Designing a minibinder against the Brr2 helicase C-terminal domain

The target was the helicase C-terminal domain of pre-mRNA-splicing factor Brr2 from Schizosaccharomyces pombe.

Target sequence: SLKNFISQRKSTIVFTPDRKVAKQLAFDLVTFSMADEDEYLFSLMENEAFNKVEDAALQQSLKHGIAYISEITSSNDQNIVQYLYRHGLIKVLIASRDVIYSLKAKSNAVIVMGTQYYDGKEHRYIDYPISELLQMLGFTASIGSSELSQVILMTVTTKKEYYKKFLNEPLPMESHLQVWLHDAF

Starting binder: MRKYVVFSGDSYDVALLYVEAAIKGRGKDEEAFEKIEEEALEILSKDDPDAAEKLRELFEKFIEENQ

Predicted structure:
């Protein structure tokens, strides 16, 4: 049977603006993790789902417990990544913005890496719609859990105080935060 | 309960260091965590010292929660 080295809630989910940043981050993390030996690799060598990954680059990243998915990731590979995540075999799951409505995962550590995406039609960077930001925040293992959930939001200097005002003000409940942000836009 | 940290600056380089620090802290590799923490805080302290202090607290809590 499968071994679980990391519970789903101890894994880190990272959202990126696009698939290029997701892949770049994944392989930079692989480079950092190469000195930390083989605990995840040994478990993955026994996993039939891991051996069915179609994208060789993704499979290489998964050997180190690091997954990335985006809108170009095949349904087969997305399903395998989510399966491995549920079984505690992924320590970092990197998801591009375009898959936030199809992703099924929870974590007590979520990093939102940037709040803008490039719109090729308008040739400029556009802020994430608040609904997309709320979707990303909803991946925390939050309501009903005694565990601390941590969210790191990385944004541009001109937006820092804007997001601090919305996100760091005390709120009585997380459901009220979602409604409040929705109503503000 | 959720805690939010919002910061700016060289977001990619800082994000890479913070993700690695979170991984090392959860794995309880204290030597690697201390080295990565120092690098992340050095970069961030130049651009956003308030965020650097909050992230130091988060790193400490990552280690405590995994003990």
């Amino acid at each position: 049977s499968l071994k679980n080295f990391i519970s789903q809630r101890k894994s880190t989910i990272v959202f990126t603006p696009d698939r290029k940043v997701a892949k770049q981050l994944a392989f930079d993390l692989v480079t950092f993790s190469m000195a930390d030996e083989d605990e995840y690799l040994f478990s993955l060598m026994e996993n039939e789902a891991f051996n069915k990954v179609e994208d060789a680059a993704l499979q290489q990243s998964l050997k180190h417990g690091i997954a990335y998915i985006s809108e170009i990731t095949s349904s087969n590979d997305q399903n395998i990544v989510q399966y491995l995540y549920r079984h505690g075999l992924i320590k970092v799951l990197i998801a591009s913005r375009d898959v936030i409505y199809s992703l099924k995962a929870k974590s007590n550590a979520v990093i939102v890496m940037g709040t803008q995406y490039y719109d090729g039609k308008e040739h400029r960077y556009i802020d994430y719609p608040i609904s997309e930001l709320l979707q990303m925040l909803g991946f925390t293992a939050s309501i009903g859990s005694s565990e601390l959930s941590q969210v790191i939001l990385m944004t541009v200097t001109t937006k820092k105080e804007y997001y601090k005002k919305f996100l760091n003000e005390p709120l009585p409940m997380e459901s009220h935060l979602q409604v409040w942000l929705h109503d503000a836009f | 309960m959720r805690k939010y940290v919002v910061f700016s600056g060289d977001s990619y380089d800082v994000a890479l260091l913070y993700v690695e620090a979170a991984i090392k802290g959860r794995g309880k590799d204290e030597e690697a965590f201390e080295k990565i923490e120092e690098e992340a805080l050095e970069i961030l302290s130049k651009d956003d010292p308030d965020a650097a202090e909050k992230l130091r607290e988060l790193f400490e809590k990552f280690i405590e929660e995994n003990q």

Every structure and binding outcome here was predicted, and none was measured.

Round 1. We begin with Val19Ile + Glu20Gln, in the binder's first helix. The starting design had no reliable pose, so neither old residue had known contacts. Predicted affinity stood above that of the start, and the variant became the reference. Ile19 settled among target Val14, Leu25, Leu29, Val92 and Ile111, while Gln20 lay against target Phe32. A larger aliphatic group and one less charge plausibly suited this greasy surface, though their effects were not separated.

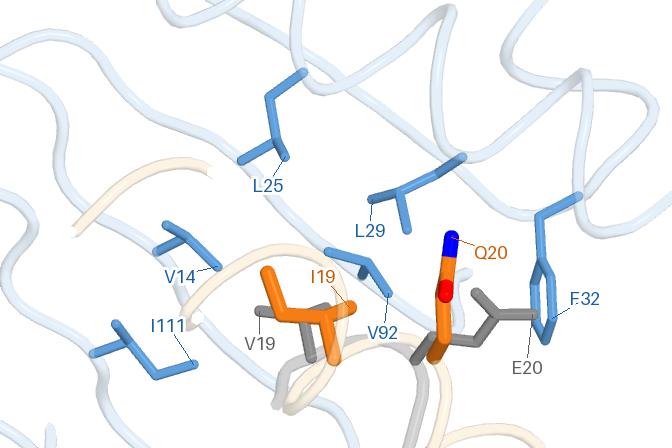
Val19Ile + Glu20Gln by target Leu25, Leu29, Phe32 and Ile111, with old side chains gray, new ones orange and target residues blue. Only one of the repeated predictions is pictured each time, with dashes for its possible hydrogen bonds; the text goes by what most predictions agree on, which may be fewer bonds.

Round 2. Phe62Trp changed a third-helix residue that grazed target Gln150. The computed verdict was an impaired binder, and the reference stayed. No dependable pose remained, perhaps because the larger ring could not be accommodated.

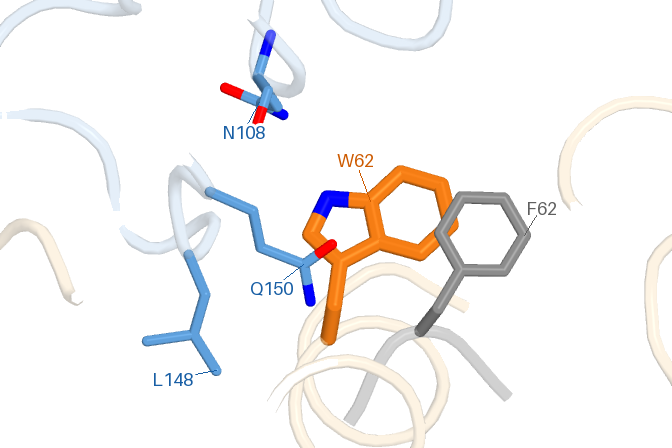
Phe62Trp, laid onto the earlier pose, near target Leu148 and Gln150.

Round 3. Val5Ile + Phe7Ile + Ser8Ile + Gly9Pro altered the binder's strand. Val5 and Phe7 had paired their backbones with the target strand from Val151 to Thr155, and Phe7 had packed against Ile152 and Met154. Ser8 had touched target Val156 and Thr157, and Gly9 had brushed Thr155. The variant brought a predicted gain and became the reference. The pose shifted: Ile8 took over Phe7's contacts, while Ile5 and Ile7 reached target Val151 and Leu153, respectively, and paired with the stretch from Trp180 to Ala184. Pro9 met target Phe185. The strand apparently slid by one residue, putting strand-favoring isoleucines against hydrophobic partners, but no single mutation can take the credit.

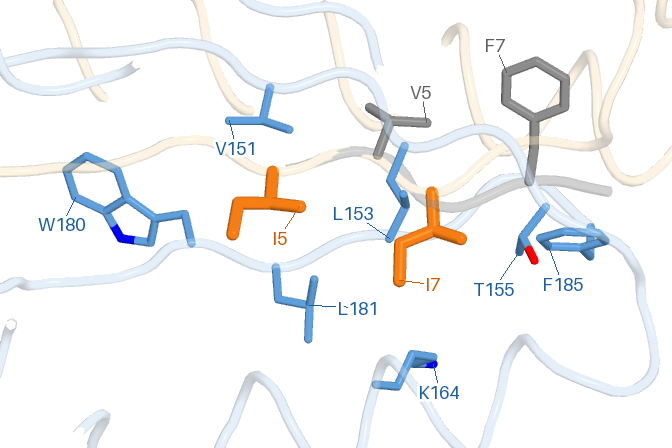
Val5Ile and Phe7Ile with target Val151, Leu153, Trp180 and Phe185.

Round 4. Next came Glu30Ala + Lys54Arg. Glu30, in the second helix, had no lasting target contact, and Lys54, in the third, skimmed target Asp183. The prediction was no real change in binding, so the reference stayed. Neither new residue held a contact, and losing some strand packing around target Trp180 seemed to cost little.

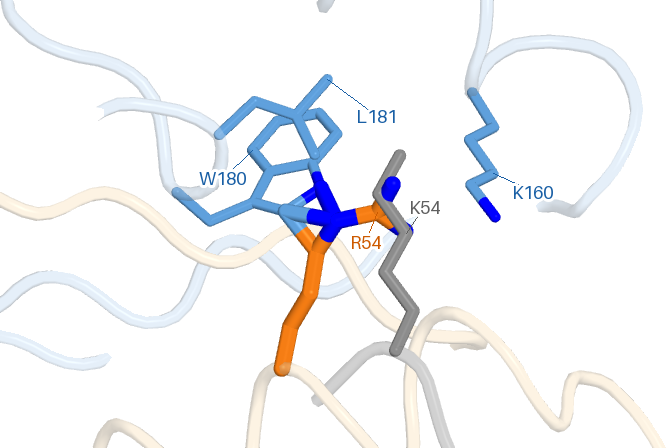
Lys54Arg, with the old binder laid onto the new pose, near target Lys160 and Trp180.

Round 5. In Leu55Gln + Phe59Ile, both in the third helix, the leucine had grazed target Ala184 and the phenylalanine had no steady partner. Modelled binding came out about equal to the reference, which was retained. Neither replacement engaged the target, suggesting that these positions contributed little in this pose.

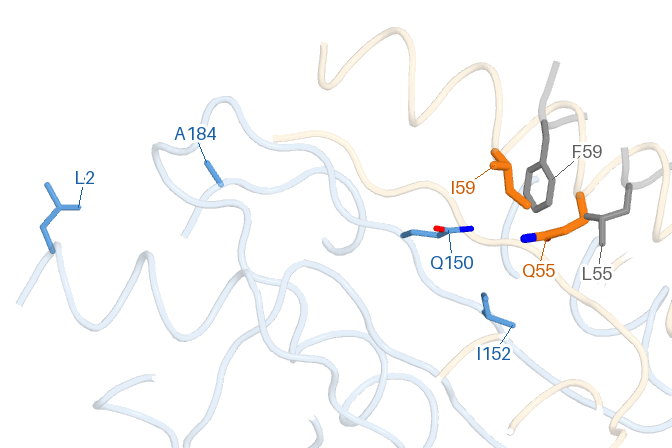
Leu55Gln + Phe59Ile near target Gln150, Ile152 and Ala184.

Round 6. Phe62Leu replaced a ring that by then rested on target Leu148. Predicted affinity stood far above the reference, and the mutation was carried forward. Yet Leu62 made no steady target contact. Binder Lys61 gained packing on target Gln150, while some contacts around target Trp180 disappeared. These changes hardly explain so large a gain, but given the tryptophan result, less bulk may have let the helix sit better.

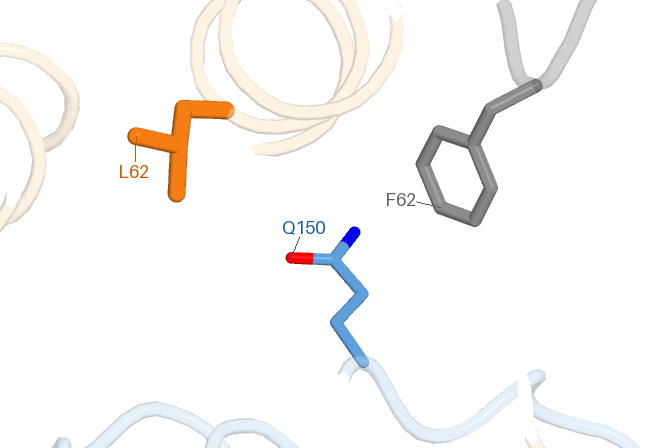
Phe62Leu, with the old binder laid onto the new pose, near target Gln150.

Round 7. Tyr4Arg changed a strand residue that packed on target Leu148 and made backbone hydrogen bonds with Ser149 and Val151. The modelled verdict was an equivalent binder, and Tyr4 stayed. Arginine kept both bonds and leaned on target Gln150, so the backbone probably mattered more than the side chain.

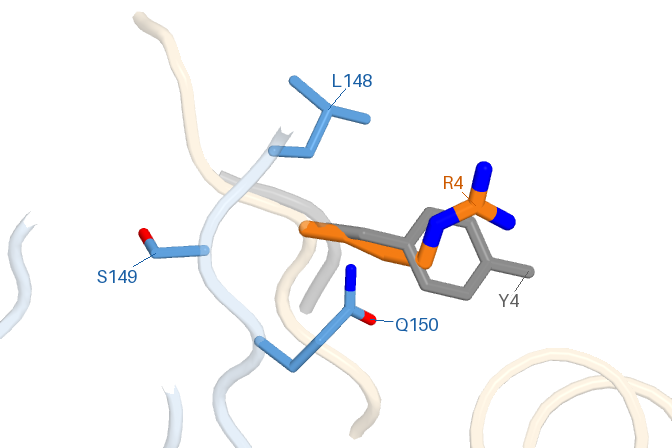
Tyr4Arg beside target Leu148, Ser149 and Gln150.

Round 8. We turn to Val6Arg + Ile19Phe + Ile23Gly + Ile36Met. Val6 had paired with target Val151 and Leu153, and Ile19 had occupied its hydrophobic patch. Ile23, in the same helix, had touched target Val92, and Ile36, in the second, had touched Phe32. The predicted loss was large, and the variant was dropped. It had no trustworthy pose. Burying a charge, crowding the patch or weakening the helix with glycine could each have contributed.

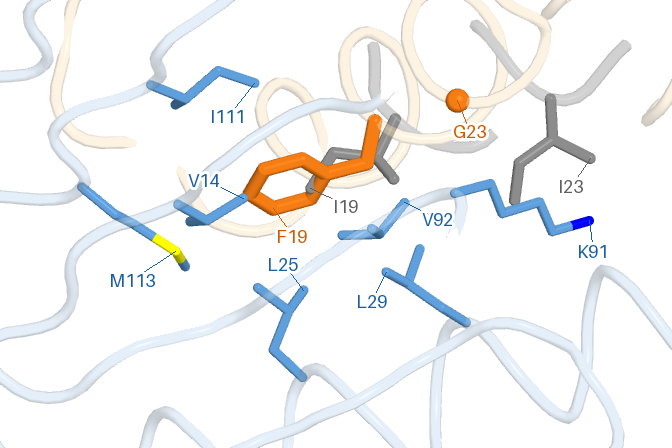
Ile19Phe and Ile23Gly with target Val14, Leu25, Val92 and Ile111.

Round 9. Pro9Phe + Leu62Arg + Glu65Asp involved residues with little contact. Pro9 had brushed target Met154 and Thr155, Glu65 had brushed Lys10 and Gln150, and Leu62 had no steady partner. The call was reduced predicted binding, so the reference held. The pose moved, with Phe9 taking the place on target Ile152 and Met154 that Ile8 had won, while Arg62 and Asp65 only skimmed the surface. Binder Lys3 lost its hydrogen bond to target Thr140, and binder Arg2 approached the like charge of target Lys106. The strand had probably slipped into a poorer register.

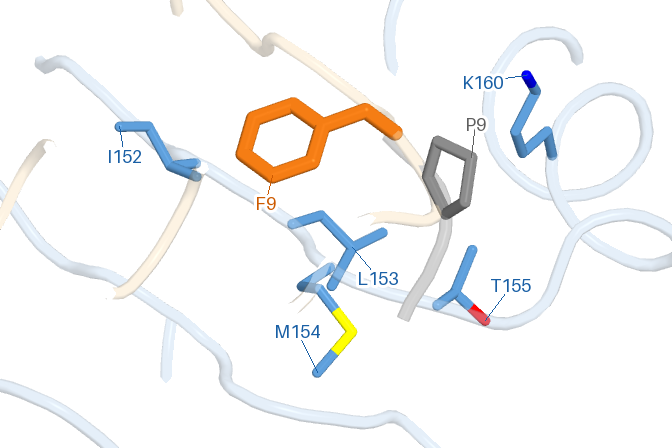
Pro9Phe with target Ile152, Met154 and Thr155.

Round 10. In Gln20Phe + Ala51Tyr, the glutamine had rested on target Phe32 and the third-helix alanine had grazed target Lys160. Computed binding came out far weaker than for the reference, which stayed. Phe20 still met Phe32 and Tyr51 found no partner, but the pose shifted and binder Tyr18 lost target Ile111 and Gln150. Either new ring might have dislodged the helices.

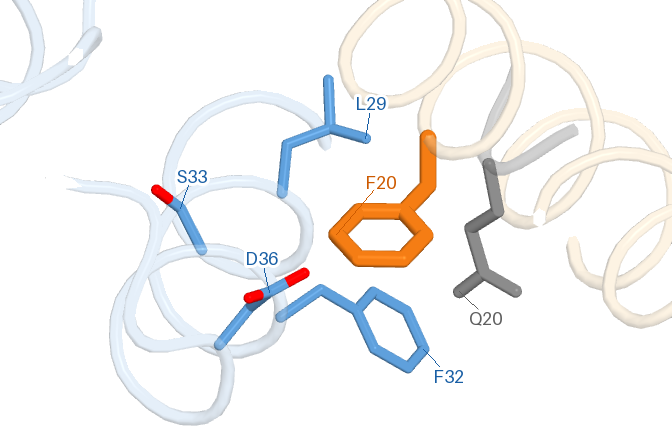
Gln20Phe near target Leu29, Phe32 and Asp36.

Round 11. Then came Asp10Glu + Ala22Leu + Leu62Ile. Asp10, in the loop after the strand, had hydrogen-bonded to target Thr155. Ala22, in the first helix, had grazed target Thr12, and Leu62 had no steady contact. Predicted affinity rose above the reference, and all three were kept. Glu10 retained the backbone pairing and extended to target Gly114 and Met154, Leu22 packed on Thr12 and Ala109, and Ile62 brushed Gln150. Binder Arg26 also gained hydrogen bonds to target Lys10 and Thr12. The longer side chains plausibly filled out the interface edges, though none was tested alone.

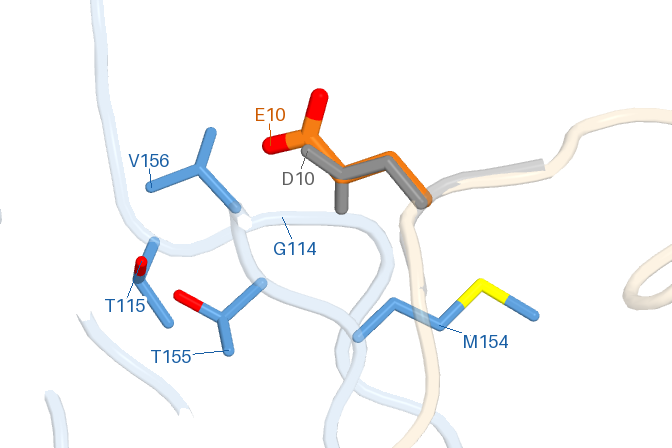
Asp10Glu with target Gly114, Met154 and Thr155.

Round 12. Ile7Val + Tyr12Gln + Leu16Phe + Lys24Gln changed the strand and first helix. Ile7 had packed on target Leu153, Lys160, Tyr163 and Lys164. Tyr12 had lain along the target helix from Val21 to Asp28, making hydrogen bonds there, and touched Met113. Leu16 had met target Leu25, Asp28 and Leu29, and Lys24 had touched Phe32 and formed a salt bridge with Asp36. The predicted verdict was a poorer binder, and it was set aside. Val7 kept its partners, but Gln12 retained only Met113, Phe16 traded Leu25 for Phe32, and Gln24 lost contact. Losing the tyrosine's network and the salt bridge seems the likeliest cause.

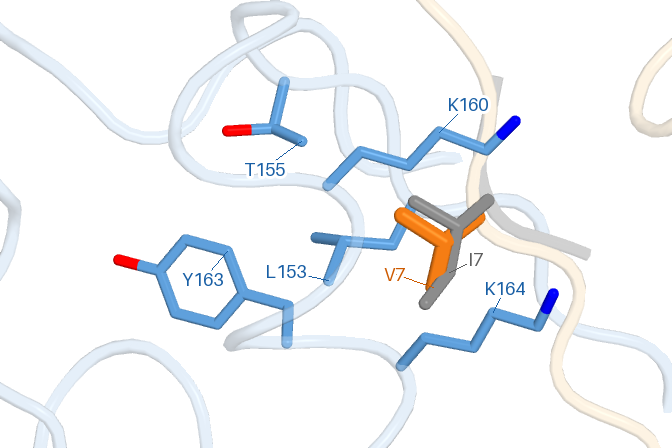
Ile7Val with target Leu153, Lys160, Tyr163 and Lys164.

Round 13. In Lys3Arg + Leu16Lys, the strand lysine had hydrogen-bonded to target Leu137 and Thr140, and the leucine had touched Leu25, Asp28 and Leu29. The result was predicted parity, leaving the reference in place. Arg3 held on to Thr140, and Lys16 to Leu25 and Asp28. Lysine's hydrocarbon stem may have stood in for leucine, with its charge tolerated beside the aspartate.

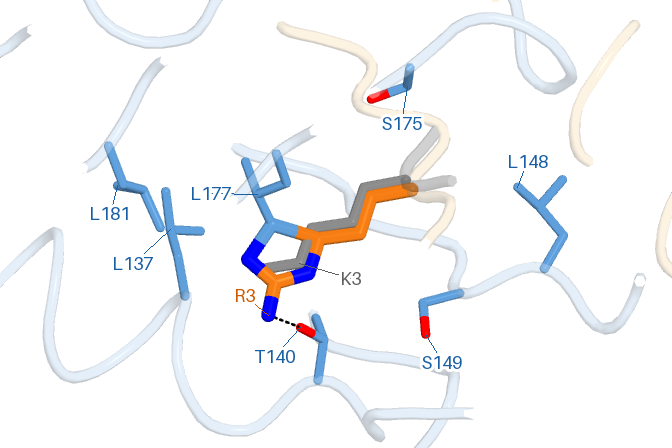
Lys3Arg near target Leu137, Thr140 and Ser149.

Round 14. Glu38Gln + Lys61Leu changed a second-helix residue with no steady contact and a third-helix residue resting on target Leu148. The prediction showed essentially no effect on binding, and neither was kept. Gln38 stayed clear, while Leu61 touched both Leu148 and Gln150. Extra packing at this edge apparently offered little.

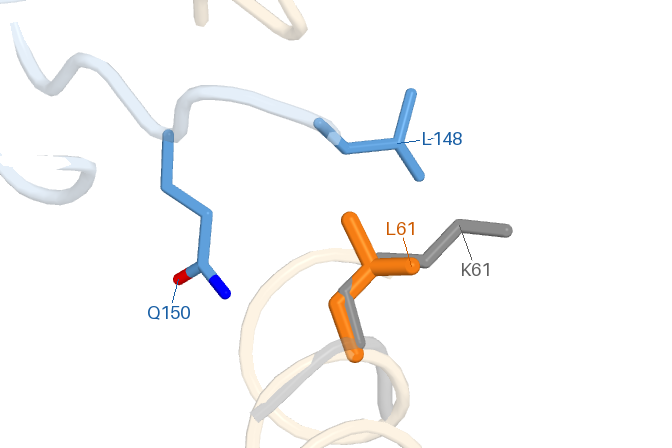
Lys61Leu with target Leu148 and Gln150.

Round 15. Tyr4Arg returned on the newer reference, where the tyrosine only paired its backbone with target Ser149 and Val151. Modelled binding came out about equal, and Tyr4 remained. Arg4 preserved the pairing and touched target Leu148, again suggesting a tolerant side-chain position.

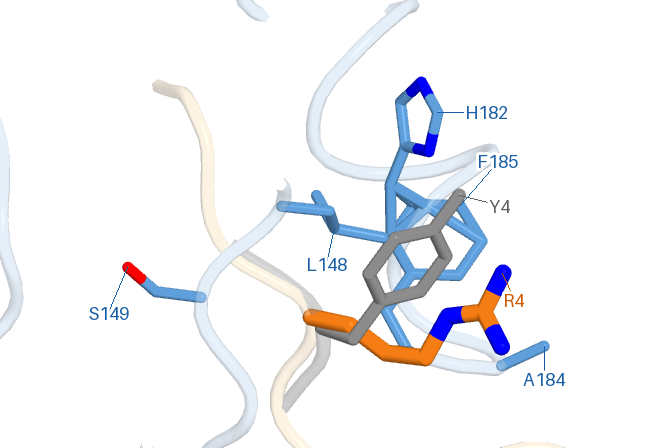
Tyr4Arg near target Leu148 and Ser149.

Round 16. Val6Ile changed the strand residue paired with target Val151 and Leu153. Predicted affinity stood level with the reference, which stayed. Ile6 kept the pairing and reached target Ile152, but binder Leu55 lost that same partner, so the two changes may have cancelled.

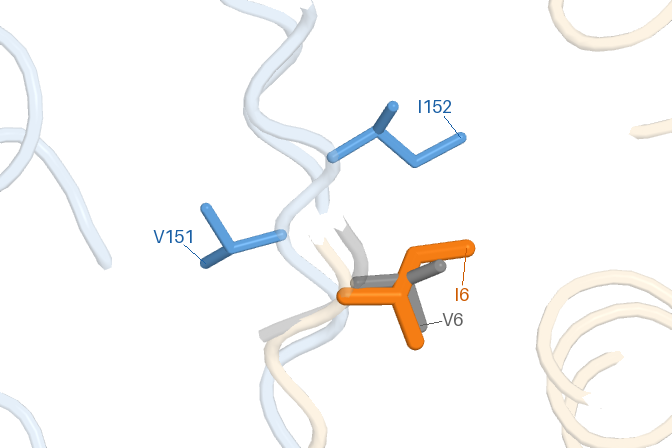
Val6Ile with target Val151 and Ile152.

The best design was the reference from round 11, which combined the mutations of rounds 1, 3, 6 and 11. It had a confident modelled interface and was predicted to bind far better than the start.

Final binder: MRKYIVIIPESYDVALLYIQALIKGRGKDEEAFEKIEEEALEILSKDDPDAAEKLRELFEKIIEENQ

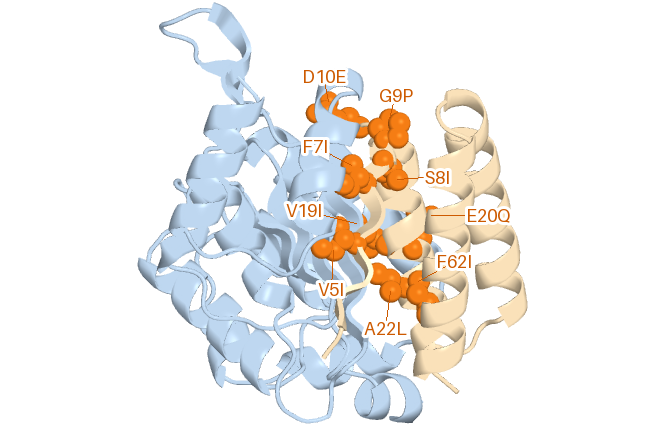
The final complex, with the target pale blue, the binder pale orange and side chains that differ from the start as orange spheres.

So what did this target want? The predictions favored a binder strand paired with target Ser149 to Thr155, carrying branched hydrophobic side chains at positions 5 to 8, with Pro9 and Glu10 at its end. Alongside it, they favored a helix placing aliphatic Ile19, Leu22 and Ile23 on the patch around target Val14, Val92, Ala109 and Ile111. Polar contacts bordered this core: binder Tyr12 with target Asp28, Tyr18 with Gln150, Lys24 with Asp36, and Arg26 with Thr12. Position 62 did best with a medium aliphatic side chain, while positions 4 and 61 tolerated change.

The predictions disfavored aromatic bulk at binder position 62. With less certainty, since the mutations came in groups, they also disfavored new rings at 9, 19, 20 or 51, arginine at 6, glycine at 23, and giving up Tyr12 and Lys24.